User: The target is RNA polymerase subunit sigma-24 from Bacillales, possibly just one domain of it.

Target sequence: MDLEKIASDAVSGDEDAFVMLMKAFKADLYRTAYAYLKNEQDAVDAVQETTYRAYKSIKTLKQPAYAKTWMIRIMINVCQTELKKKKRMVPQLFEESEMATDVKDSFLETAEALDSLEPDERELVHMKYFQDMTITQVAHALNMPEGTVKTKLYKSLSRLKRWFEKGEHTRVSK

Starting binder sequence: MSEEIKRLIKKAQKAAKESPEALEKARKELRKAAKEDPDITAKEWYQVGLVLLSAAVYNKFHN

Predicted structure:
Amino acid sequence: MDLEKIASDAVSGDEDAFVMLMKAFKADLYRTAYAYLKNEQDAVDAVQETTYRAYKSIKTLKQPAYAKTWMIRIMINVCQTELKKKKRMVPQLFEESEMATDVKDSFLETAEALDSLEPDERELVHMKYFQDMTITQVAHALNMPEGTVKTKLYKSLSRLKRWFEKGEHTRVSK
Amino acid sequence: MSEEIKRLIKKAQKAAKESPEALEKARKELRKAAKEDPDITAKEWYQVGLVLLSAAVYNKFHN
């Protein structure tokens, strides 16, 4: 499947190509939404909202080769808006883990560290480590120089390191 | 979560302590296995991402 050709056709107004593009990215979009919202129905709703926004703006996509990263950026914005609404509610984390207890504790620690990041830092980390984007793809999605992406990512990882060091002292205490 | 993905998670955690190259190989292997697993859930995909993030932090600042 030539996704760049399909994306180019969608940019030109081909609605069948747009549908094909959304089908190709559905799993990635859902996974992105779930990573942010940690709720299956909310993730479904976010995919629907992202589909609508992508349909309205697909003609603004300047480089069809980056259609996936462009759509994931839209999804992240949808999710960040939804999280602001939910800040008035008690968030629920990993209650039904099937993993061993020590792995479950590592998941909770890392998820809490993500919550400690500023929104722009969290966006970078999600793109790089949850959506498995390259630095070049992230730079293009954010319209940001690669050097700036590298610097911001390093700062984000440094903040996470400091957060983990605090948690390590807490876990290691007798 | 499948036993293969659990094994590859532990492999990635070990690789993070060895070298950047070992971690990159383990990351690719884990992501490939996750993409090829027809039963992987979005929750499990997220958990793989958490593992790889923590591994990357450790590797970056201890190697």
């Amino acid at each position: 499947m030539d996704l760049e050709k399909i994306a180019s056709d969608a940019v030109s107004g081909d609605e069948d190509a747009f549908v094909m593009l959304m089908k190709a990215f559905k799993a990635d979009l859902y996974r992105t939404a779930y990573a942010y919202l940690k709720n299956e129905q909310d993730a479904v709703d976010a995919v629907q909202e992202t589909t609508y926004r992508a349909y309205k703006s697909i003609k603004t996509l300047k480089q069809p080769a980056y259609a996936k990263t462009w759509m994931i950026r839209i999804m992240i914005n949808v999710c960040q808006t939804e999280l602001k609404k939910k800040k008035r509610m008690v968030p629920q984390l990993f209650e039904e883990s099937e993993m061993a207890t020590d792995v479950k504790d590592s998941f909770l620690e890392t998820a809490e560290a993500l919550d400690s990041l500023e929104p722009d830092e969290r966006e970078l980390v999600h793109m790089k480590y949850f959506q498995d984007m390259t630095i070049t793809q992230v730079a293009h999605a954010l319209n940001m120089p690669e050097g700036t992406v590298k610097t911001k990512l390093y700062k984000s990882l440094s903040r996470l390191k400091r957060w983990f060091e605090k948690g390590e002292h807490t876990r290691v205490s007798k | 979560m499948s036993e293969e993905i659990k094994r590859l998670i532990k492999k990635a955690q070990k690789a993070a302590k060895e070298s950047p190259e070992a971690l990159e190989k383990a990351r690719k292997e884990l992501r490939k296995a996750a993409k090829e697993d027809p039963d992987i859930t979005a929750k499990e995909w997220y958990q793989v991402g958490l593992v790889l993030l923590s591994a990357a932090v450790y590797n970056k600042f201890h190697n």

All structures and changes in binding discussed here are computed predictions, not measurements.

What does Lys60→Glu do, near the end of the binder's third helix?

Model: The swap is predicted to boost binding. Both side chains lie against target Tyr154, so the local contacts don't explain the gain. Elsewhere, binder Arg31 forms a salt bridge with target Asp132, which may contribute. This candidate becomes the parent sequence.

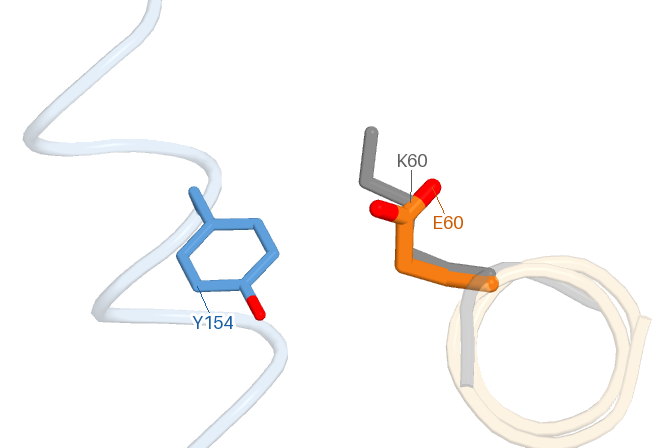
Lys60→Glu beside target Tyr154, with the old side chain gray, the new one orange and target residues blue. In every panel, a dashed line is a polar contact in that particular model; some don't hold up in repeat predictions, and the text doesn't count them.

User: How about Leu50→Tyr + Val51→Trp, in the middle of that helix?

Model: Predicted binding is much weaker. Leu50 nestles among target Phe94, Phe107, Thr110, Ala111 and Phe130, of which tyrosine keeps only Phe107 and Thr110. Trp51 leaves target Phe107 for Val103 and Ser106. The rings may be too bulky for this largely hydrophobic site, though neither swap can be blamed individually here.

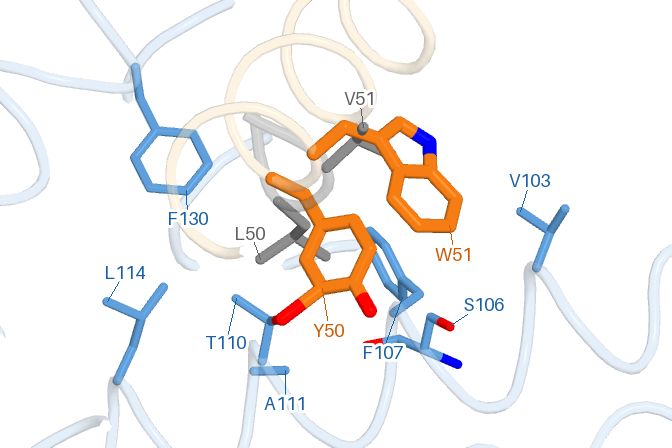
Leu50→Tyr + Val51→Trp with target Val103, Ser106, Phe107, Thr110, Ala111 and Phe130.

User: What happens with Tyr46→Asp + Ser54→Pro, also in the third helix?

Model: This candidate underperforms badly in silico. Tyr46 rests against target Ala35, Lys38, Leu93 and Phe130. Aspartate makes a salt bridge to target Lys38, a hydrogen bond to His126 and a contact with Tyr34, but gives up the hydrophobic partners. Ser54 only grazes target Thr110 and Phe164; proline sits against Phe164 but lacks the backbone NH that a helix relies on. Either swap could be costly.

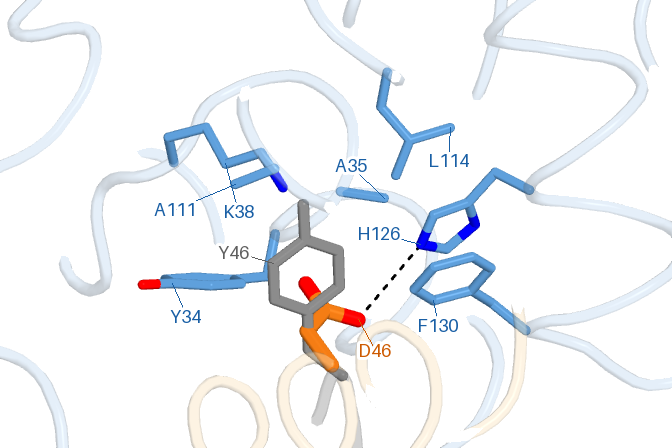
Tyr46→Asp with target Tyr34, Ala35, Lys38, His126 and Phe130.

User: And Leu53→Tyr, in the same helix?

Model: The predicted effect is negative. Leu53 meets target Val125, Tyr129 and Leu160. Tyrosine keeps these, adds target Thr110 and Leu157, and hydrogen-bonds to the backbone of Ser156. The extra contacts don't account for a loss; perhaps a rigid ring with a polar tip suits this greasy pocket less well.

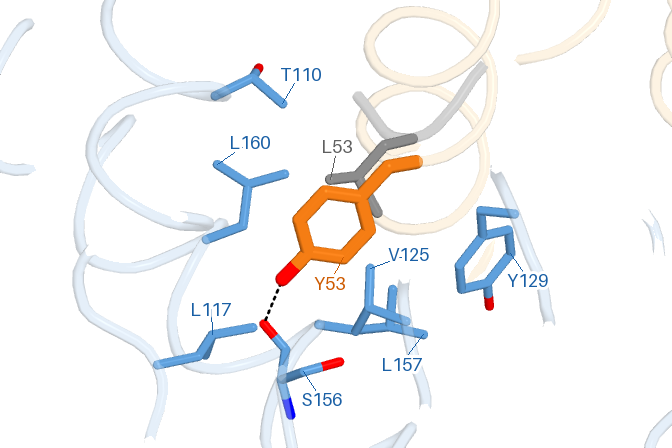
Leu53→Tyr among target Thr110, Val125, Tyr129, Ser156, Leu157 and Leu160.

User: What about Ala42→Arg, at the start of the third helix?

Model: It is predicted to diminish binding sharply. Ala42 tucks its methyl group against target Tyr30 and Tyr34. With arginine, the complex cannot be modelled reliably, so there are no new contacts to interpret. A plausible inference is that the helix lies too close to the target here for a long, charged side chain.

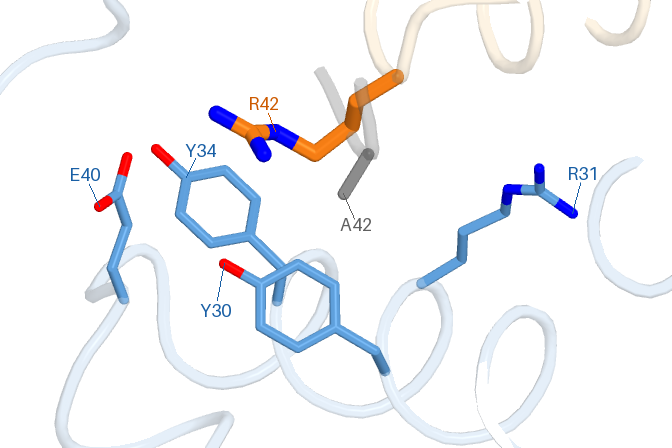
Ala42→Arg near target Tyr30, Arg31, Tyr34 and Glu40.

User: How does Val51→Pro fare?

Model: The candidate is predicted to bind more weakly. Proline touches target Phe107 just as valine does, but it tends to bend a helix when placed in the middle. Farther along, target Leu157 loses binder Val57 and meets Glu60 instead, which would fit a shift in the helix.

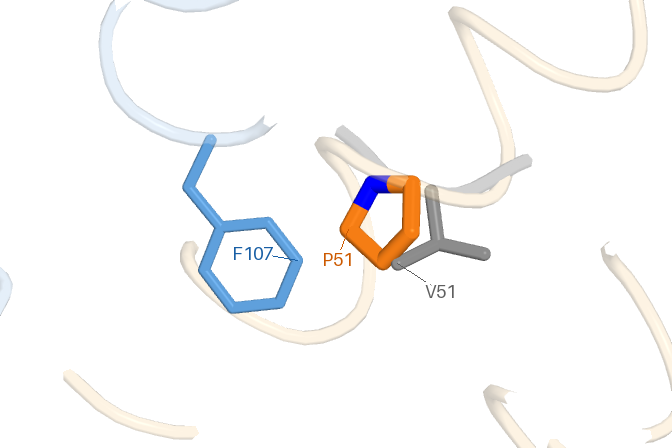
Val51→Pro beside target Phe107.

User: What comes of Leu53→Phe + Ser54→Leu?

Model: The predicted effect is strongly negative. Phe53 keeps target Val125 and Leu160 and reaches Thr110, Leu114, Phe130 and Leu157, but loses Tyr129. Leu54 settles against target Phe164, while binder Arg31 loses its close fit against target Asp132. Together with the tyrosine result, this suggests that rings crowd position 53, although Leu54 may share the responsibility.

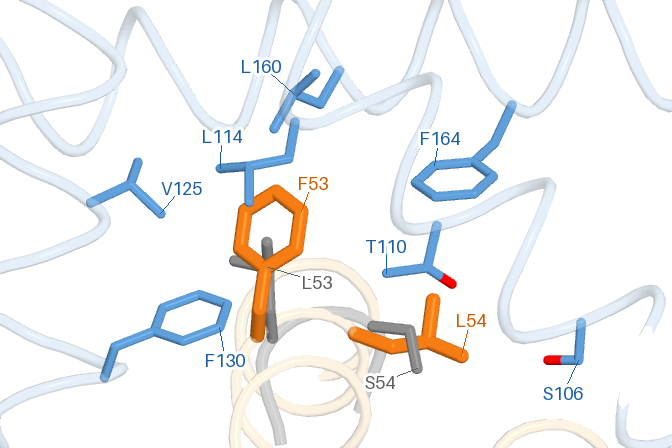
Leu53→Phe + Ser54→Leu with target Thr110, Leu114, Val125, Phe130, Leu160 and Phe164.

User: What does Leu50→Val do?

Model: It underperforms in silico. Valine retains target Phe107, Thr110 and Phe130 but no longer reaches Phe94 or Ala111, and binder Val51 loses target Phe107. The shorter side chain probably underfills the pocket, and its branching near the backbone is also less favorable in a helix.

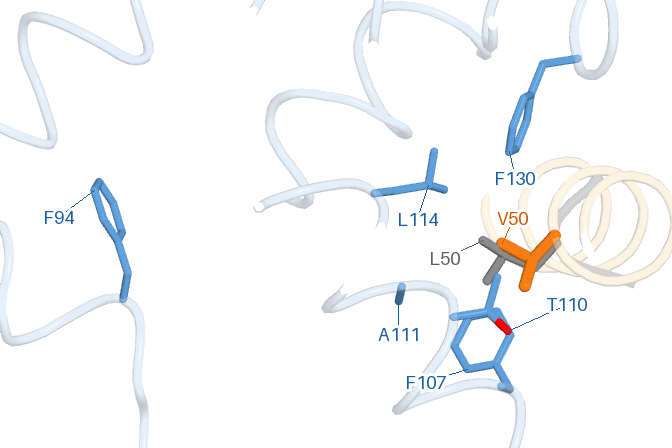
Leu50→Val among target Phe94, Phe107, Thr110, Ala111 and Phe130.

User: And Gln47→Glu + Ser54→Arg, both in the third helix?

Model: Predicted binding is stronger. Glu47 preserves glutamine's contacts with target Phe94 and Phe107 and adds a hydrogen bond to Ser97. Where serine only brushes the surface, Arg54 lies along target Phe164, hydrogen-bonds to Thr110 and forms a salt bridge with Glu109. Its long stem and charged tip seem well matched to that mixed surface, though the pair shares the credit. Both swaps join the parent sequence.

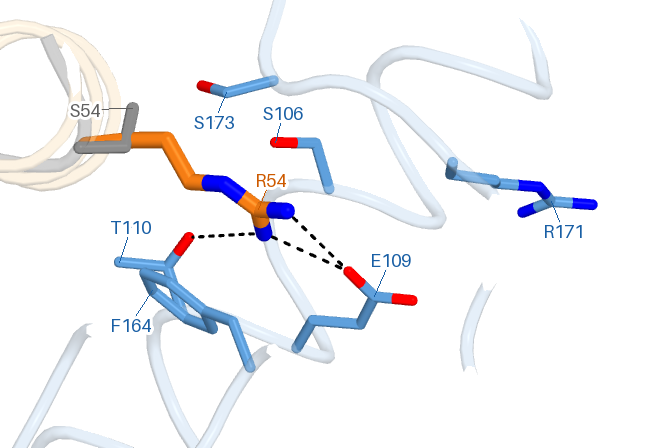
Ser54→Arg with target Glu109, Thr110, Phe164 and Arg171.

User: What about Leu50→Tyr by itself, on this parent sequence?

Model: This candidate is predicted to bind far more weakly. Tyrosine abandons target Phe94, Phe107, Ala111 and Phe130, keeping Thr110 and turning toward Phe164 and Glu109, where it makes a hydrogen bond. Binder Tyr46 also loses target Lys38 and Phe94. Tyrosine alone is thus enough for a large predicted loss, probably because it cannot fit where leucine does.

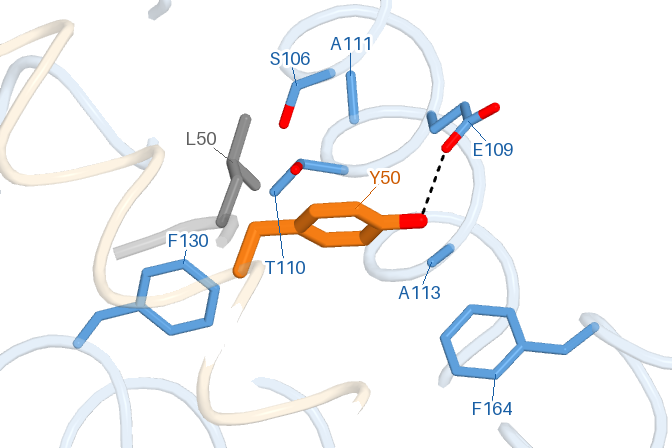
Leu50→Tyr with target Glu109, Thr110, Ala111, Phe130 and Phe164.

User: How does Tyr46→Phe compare?

Model: Predicted binding is essentially unchanged. Phenylalanine holds on to target Ala35, Lys38, Phe94 and Phe130, and exchanges Leu93 for Ala111 and Leu114. The ring appears to do the work, with little need for the hydroxyl. The parent sequence keeps tyrosine.

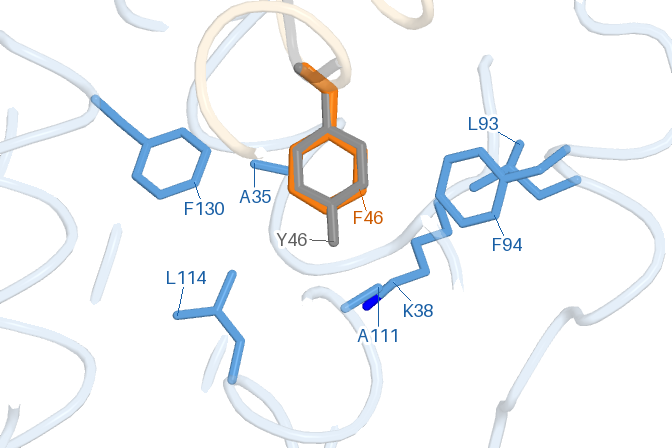
Tyr46→Phe among target Ala35, Lys38, Leu93, Phe94, Ala111, Leu114 and Phe130.

User: What about Arg27→Leu + Ala56→Gly, in the second and third helices respectively?

Model: Together they are predicted to diminish binding. Arg27 has a salt bridge to target Asp132, whereas leucine finds no lasting partner. Ala56 sits against target Tyr129, which glycine only skims, and glycine also tends to loosen a helix. Binder Arg31 loses its hydrogen bonds to the backbone of target Tyr129 and Phe130 as well. The separate costs are unclear.

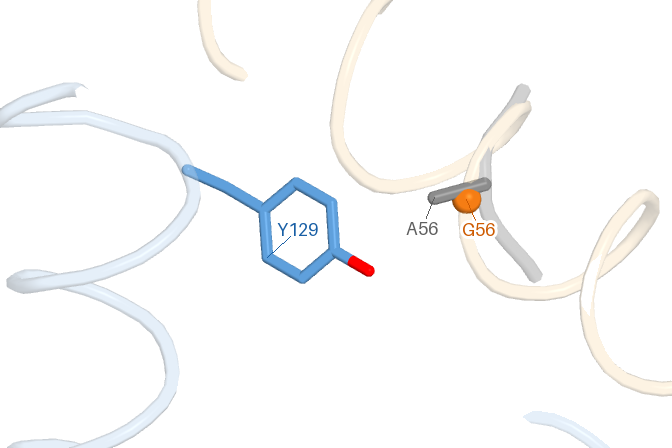
Ala56→Gly beside target Tyr129.

User: And Glu47→Trp + Tyr58→Ile, in the third helix?

Model: The predicted effect is neutral. Tryptophan gives up the hydrogen bond to target Ser97 but spreads across Leu93, Phe94, Glu96, Ser97 and Phe107. Neither residue at binder position 58 engages the target consistently. Elsewhere, binder Lys35 replaces Arg27 in pairing with target Asp132. Gains and losses may cancel, and the parent sequence stands.

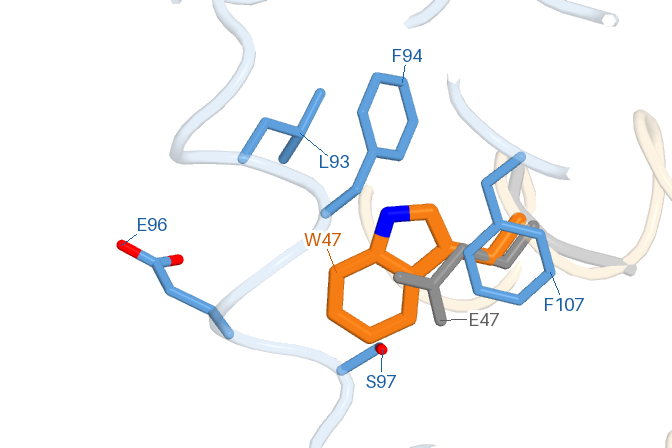
Glu47→Trp with target Leu93, Phe94, Glu96, Ser97 and Phe107.

User: What does Gly49→Met do, partway along the third helix?

Model: It outperforms the parent sequence in silico. Glycine scarcely reaches target Tyr129 and Phe130, while methionine rests against Phe130, a contact that binder Leu50 now gives up. The flexible, hydrophobic side chain plausibly fills a gap, and methionine also favors a helix more than glycine does. An unfavorable approach between binder Glu44 and target Glu98 disappears too. Met49 is carried forward.

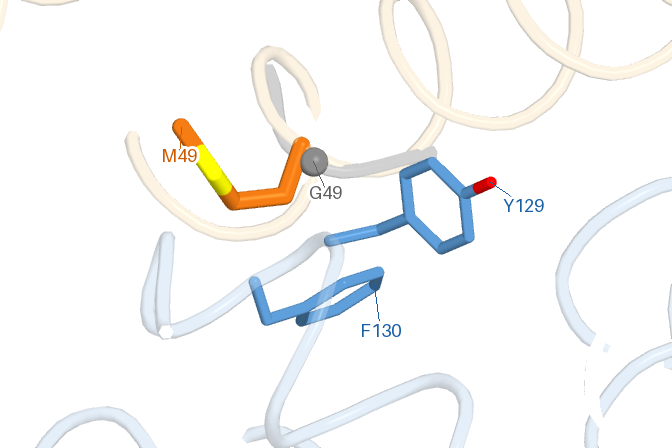
Gly49→Met beside target Tyr129 and Phe130.

User: How about Arg31→Val, in the binder's second helix?

Model: Predicted binding is weaker. Binder Arg31 hydrogen-bonds to the backbone of target Tyr129 and Phe130 and forms a salt bridge with Asp132. Valine makes no persistent contact with the target. It has neither the reach nor the charged, hydrogen-donating tip that this polar patch seems to favor.

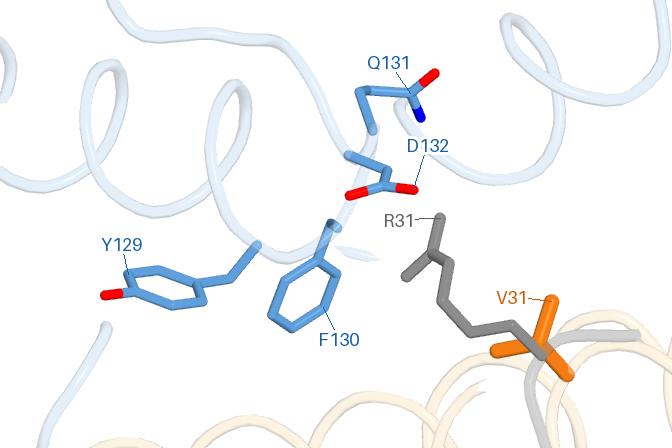
Arg31→Val near target Tyr129, Phe130, Gln131 and Asp132.

User: What happens with Trp45→Phe, early in the third helix?

Model: The swap has a large negative predicted effect. Trp45 spans target Arg31 and Phe130, but phenylalanine keeps only the arginine. The binder's own Arg31 also loses its salt bridge to target Asp132 and its hydrogen bond to the Tyr129 backbone. Tryptophan's larger ring system may both fill this site and hold the neighboring polar contacts in place.

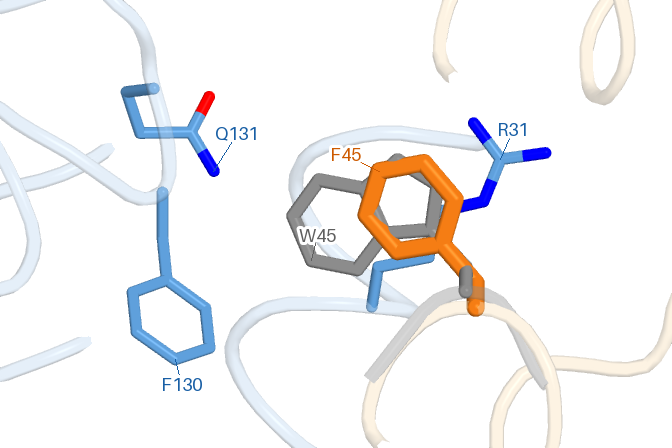
Trp45→Phe with target Arg31, Phe130 and Gln131.

User: And Lys6→Leu, in the first helix?

Model: The candidate performs about the same in silico. Lys6 touches target Met99, and leucine has no stable contact there or elsewhere on the target. That loop contact appears to contribute little. The parent sequence retains lysine.

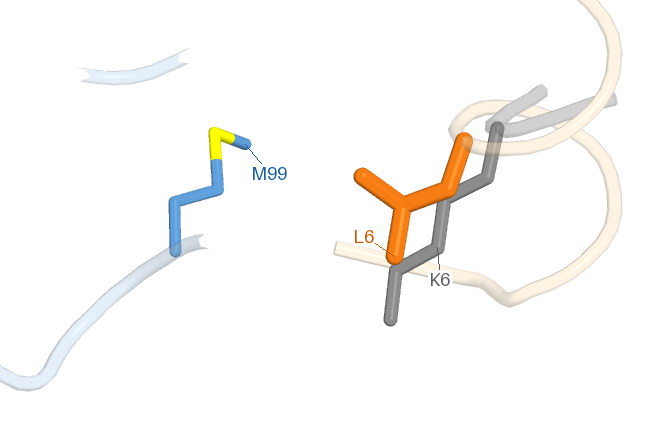
Lys6→Leu near target Met99.

User: What about Lys43→Ser, near the start of the third helix?

Model: Predicted binding hardly moves. Lysine lies against target Tyr34 and Leu93, and serine keeps only Tyr34. Meanwhile, binder Lys6 gains a salt bridge to target Glu98, and binder Arg54 a hydrogen bond to target Ser106. Either these compensate or lysine's length matters little. The swap is not kept.

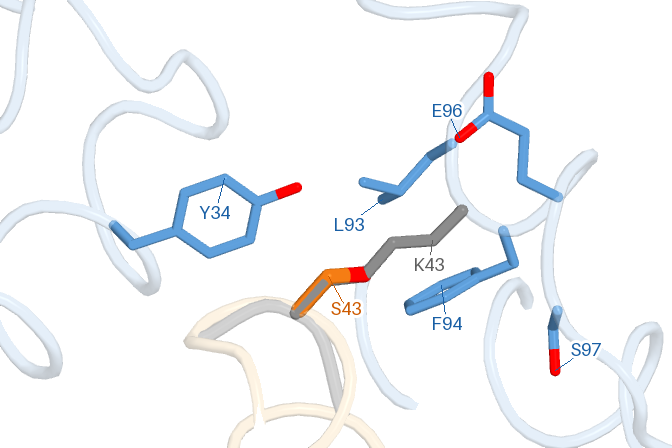
Lys43→Ser with target Tyr34, Leu93 and Phe94.

User: How does Glu47→Ile fare?

Model: It is predicted to bind about as tightly as the parent sequence. Isoleucine keeps target Phe107 and trades Phe94 for Met99, while binder Val51 loses target Phe107. Position 47 appears tolerant, perhaps because the adjacent target loop can adapt to different side chains. Glutamate stays.

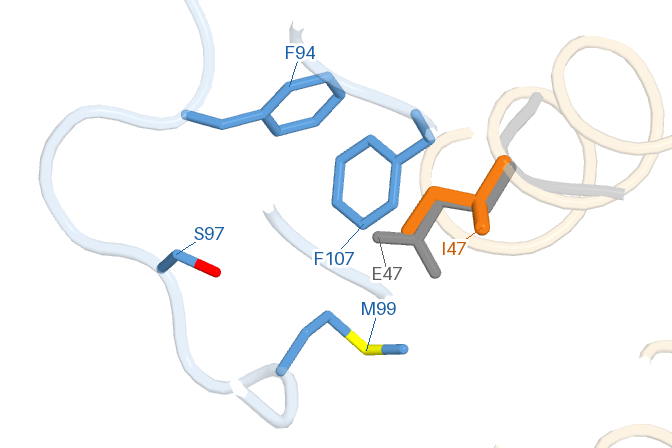
Glu47→Ile with target Phe94, Ser97, Met99 and Phe107.

User: Which design comes out best overall?

Model: The one carrying Gln47→Glu + Gly49→Met + Ser54→Arg + Lys60→Glu. It is predicted to bind much more tightly than the starting binder, and its interface is modelled with confidence.

Final binder sequence: MSEEIKRLIKKAQKAAKESPEALEKARKELRKAAKEDPDITAKEWYEVMLVLLRAAVYNEFHN

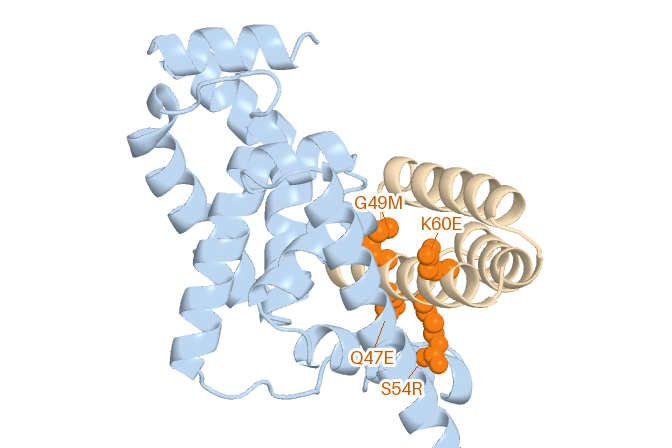
The whole final complex, with the target pale blue, the binder pale orange and side chains that differ from the start as orange spheres.

User: So what does this target want from a binder?

Model: The predictions favor an unbroken third helix with closely fitted hydrophobic side chains. On the binder, that means a small Ala42 against target Tyr30 and Tyr34, tryptophan at 45, tyrosine or phenylalanine at 46, and methionine at 49 against target Phe130. Leucine is preferred at 50, by target Phe107 and Ala111, and at 53, by target Val125, Tyr129 and Leu160. Binder Val57 and Phe61 extend this face toward target Leu157 and Lys161, though neither is varied here.

Around that core, the predictions favor binder Arg31 reaching target Asp132 and the nearby backbone. They also favor Glu60, for unclear reasons, and Arg54 beside target Glu109, though it arrives only together with Glu47. Binder positions 6, 43, 47 and probably 58 allow more freedom.

The predictions argue against a long side chain at 42, a smaller ring at 45, tyrosine at 50 or 53, valine at 31 or 50, and proline within the third helix. In the hydrophobic pockets, matching the shape appears to matter more than adding contacts.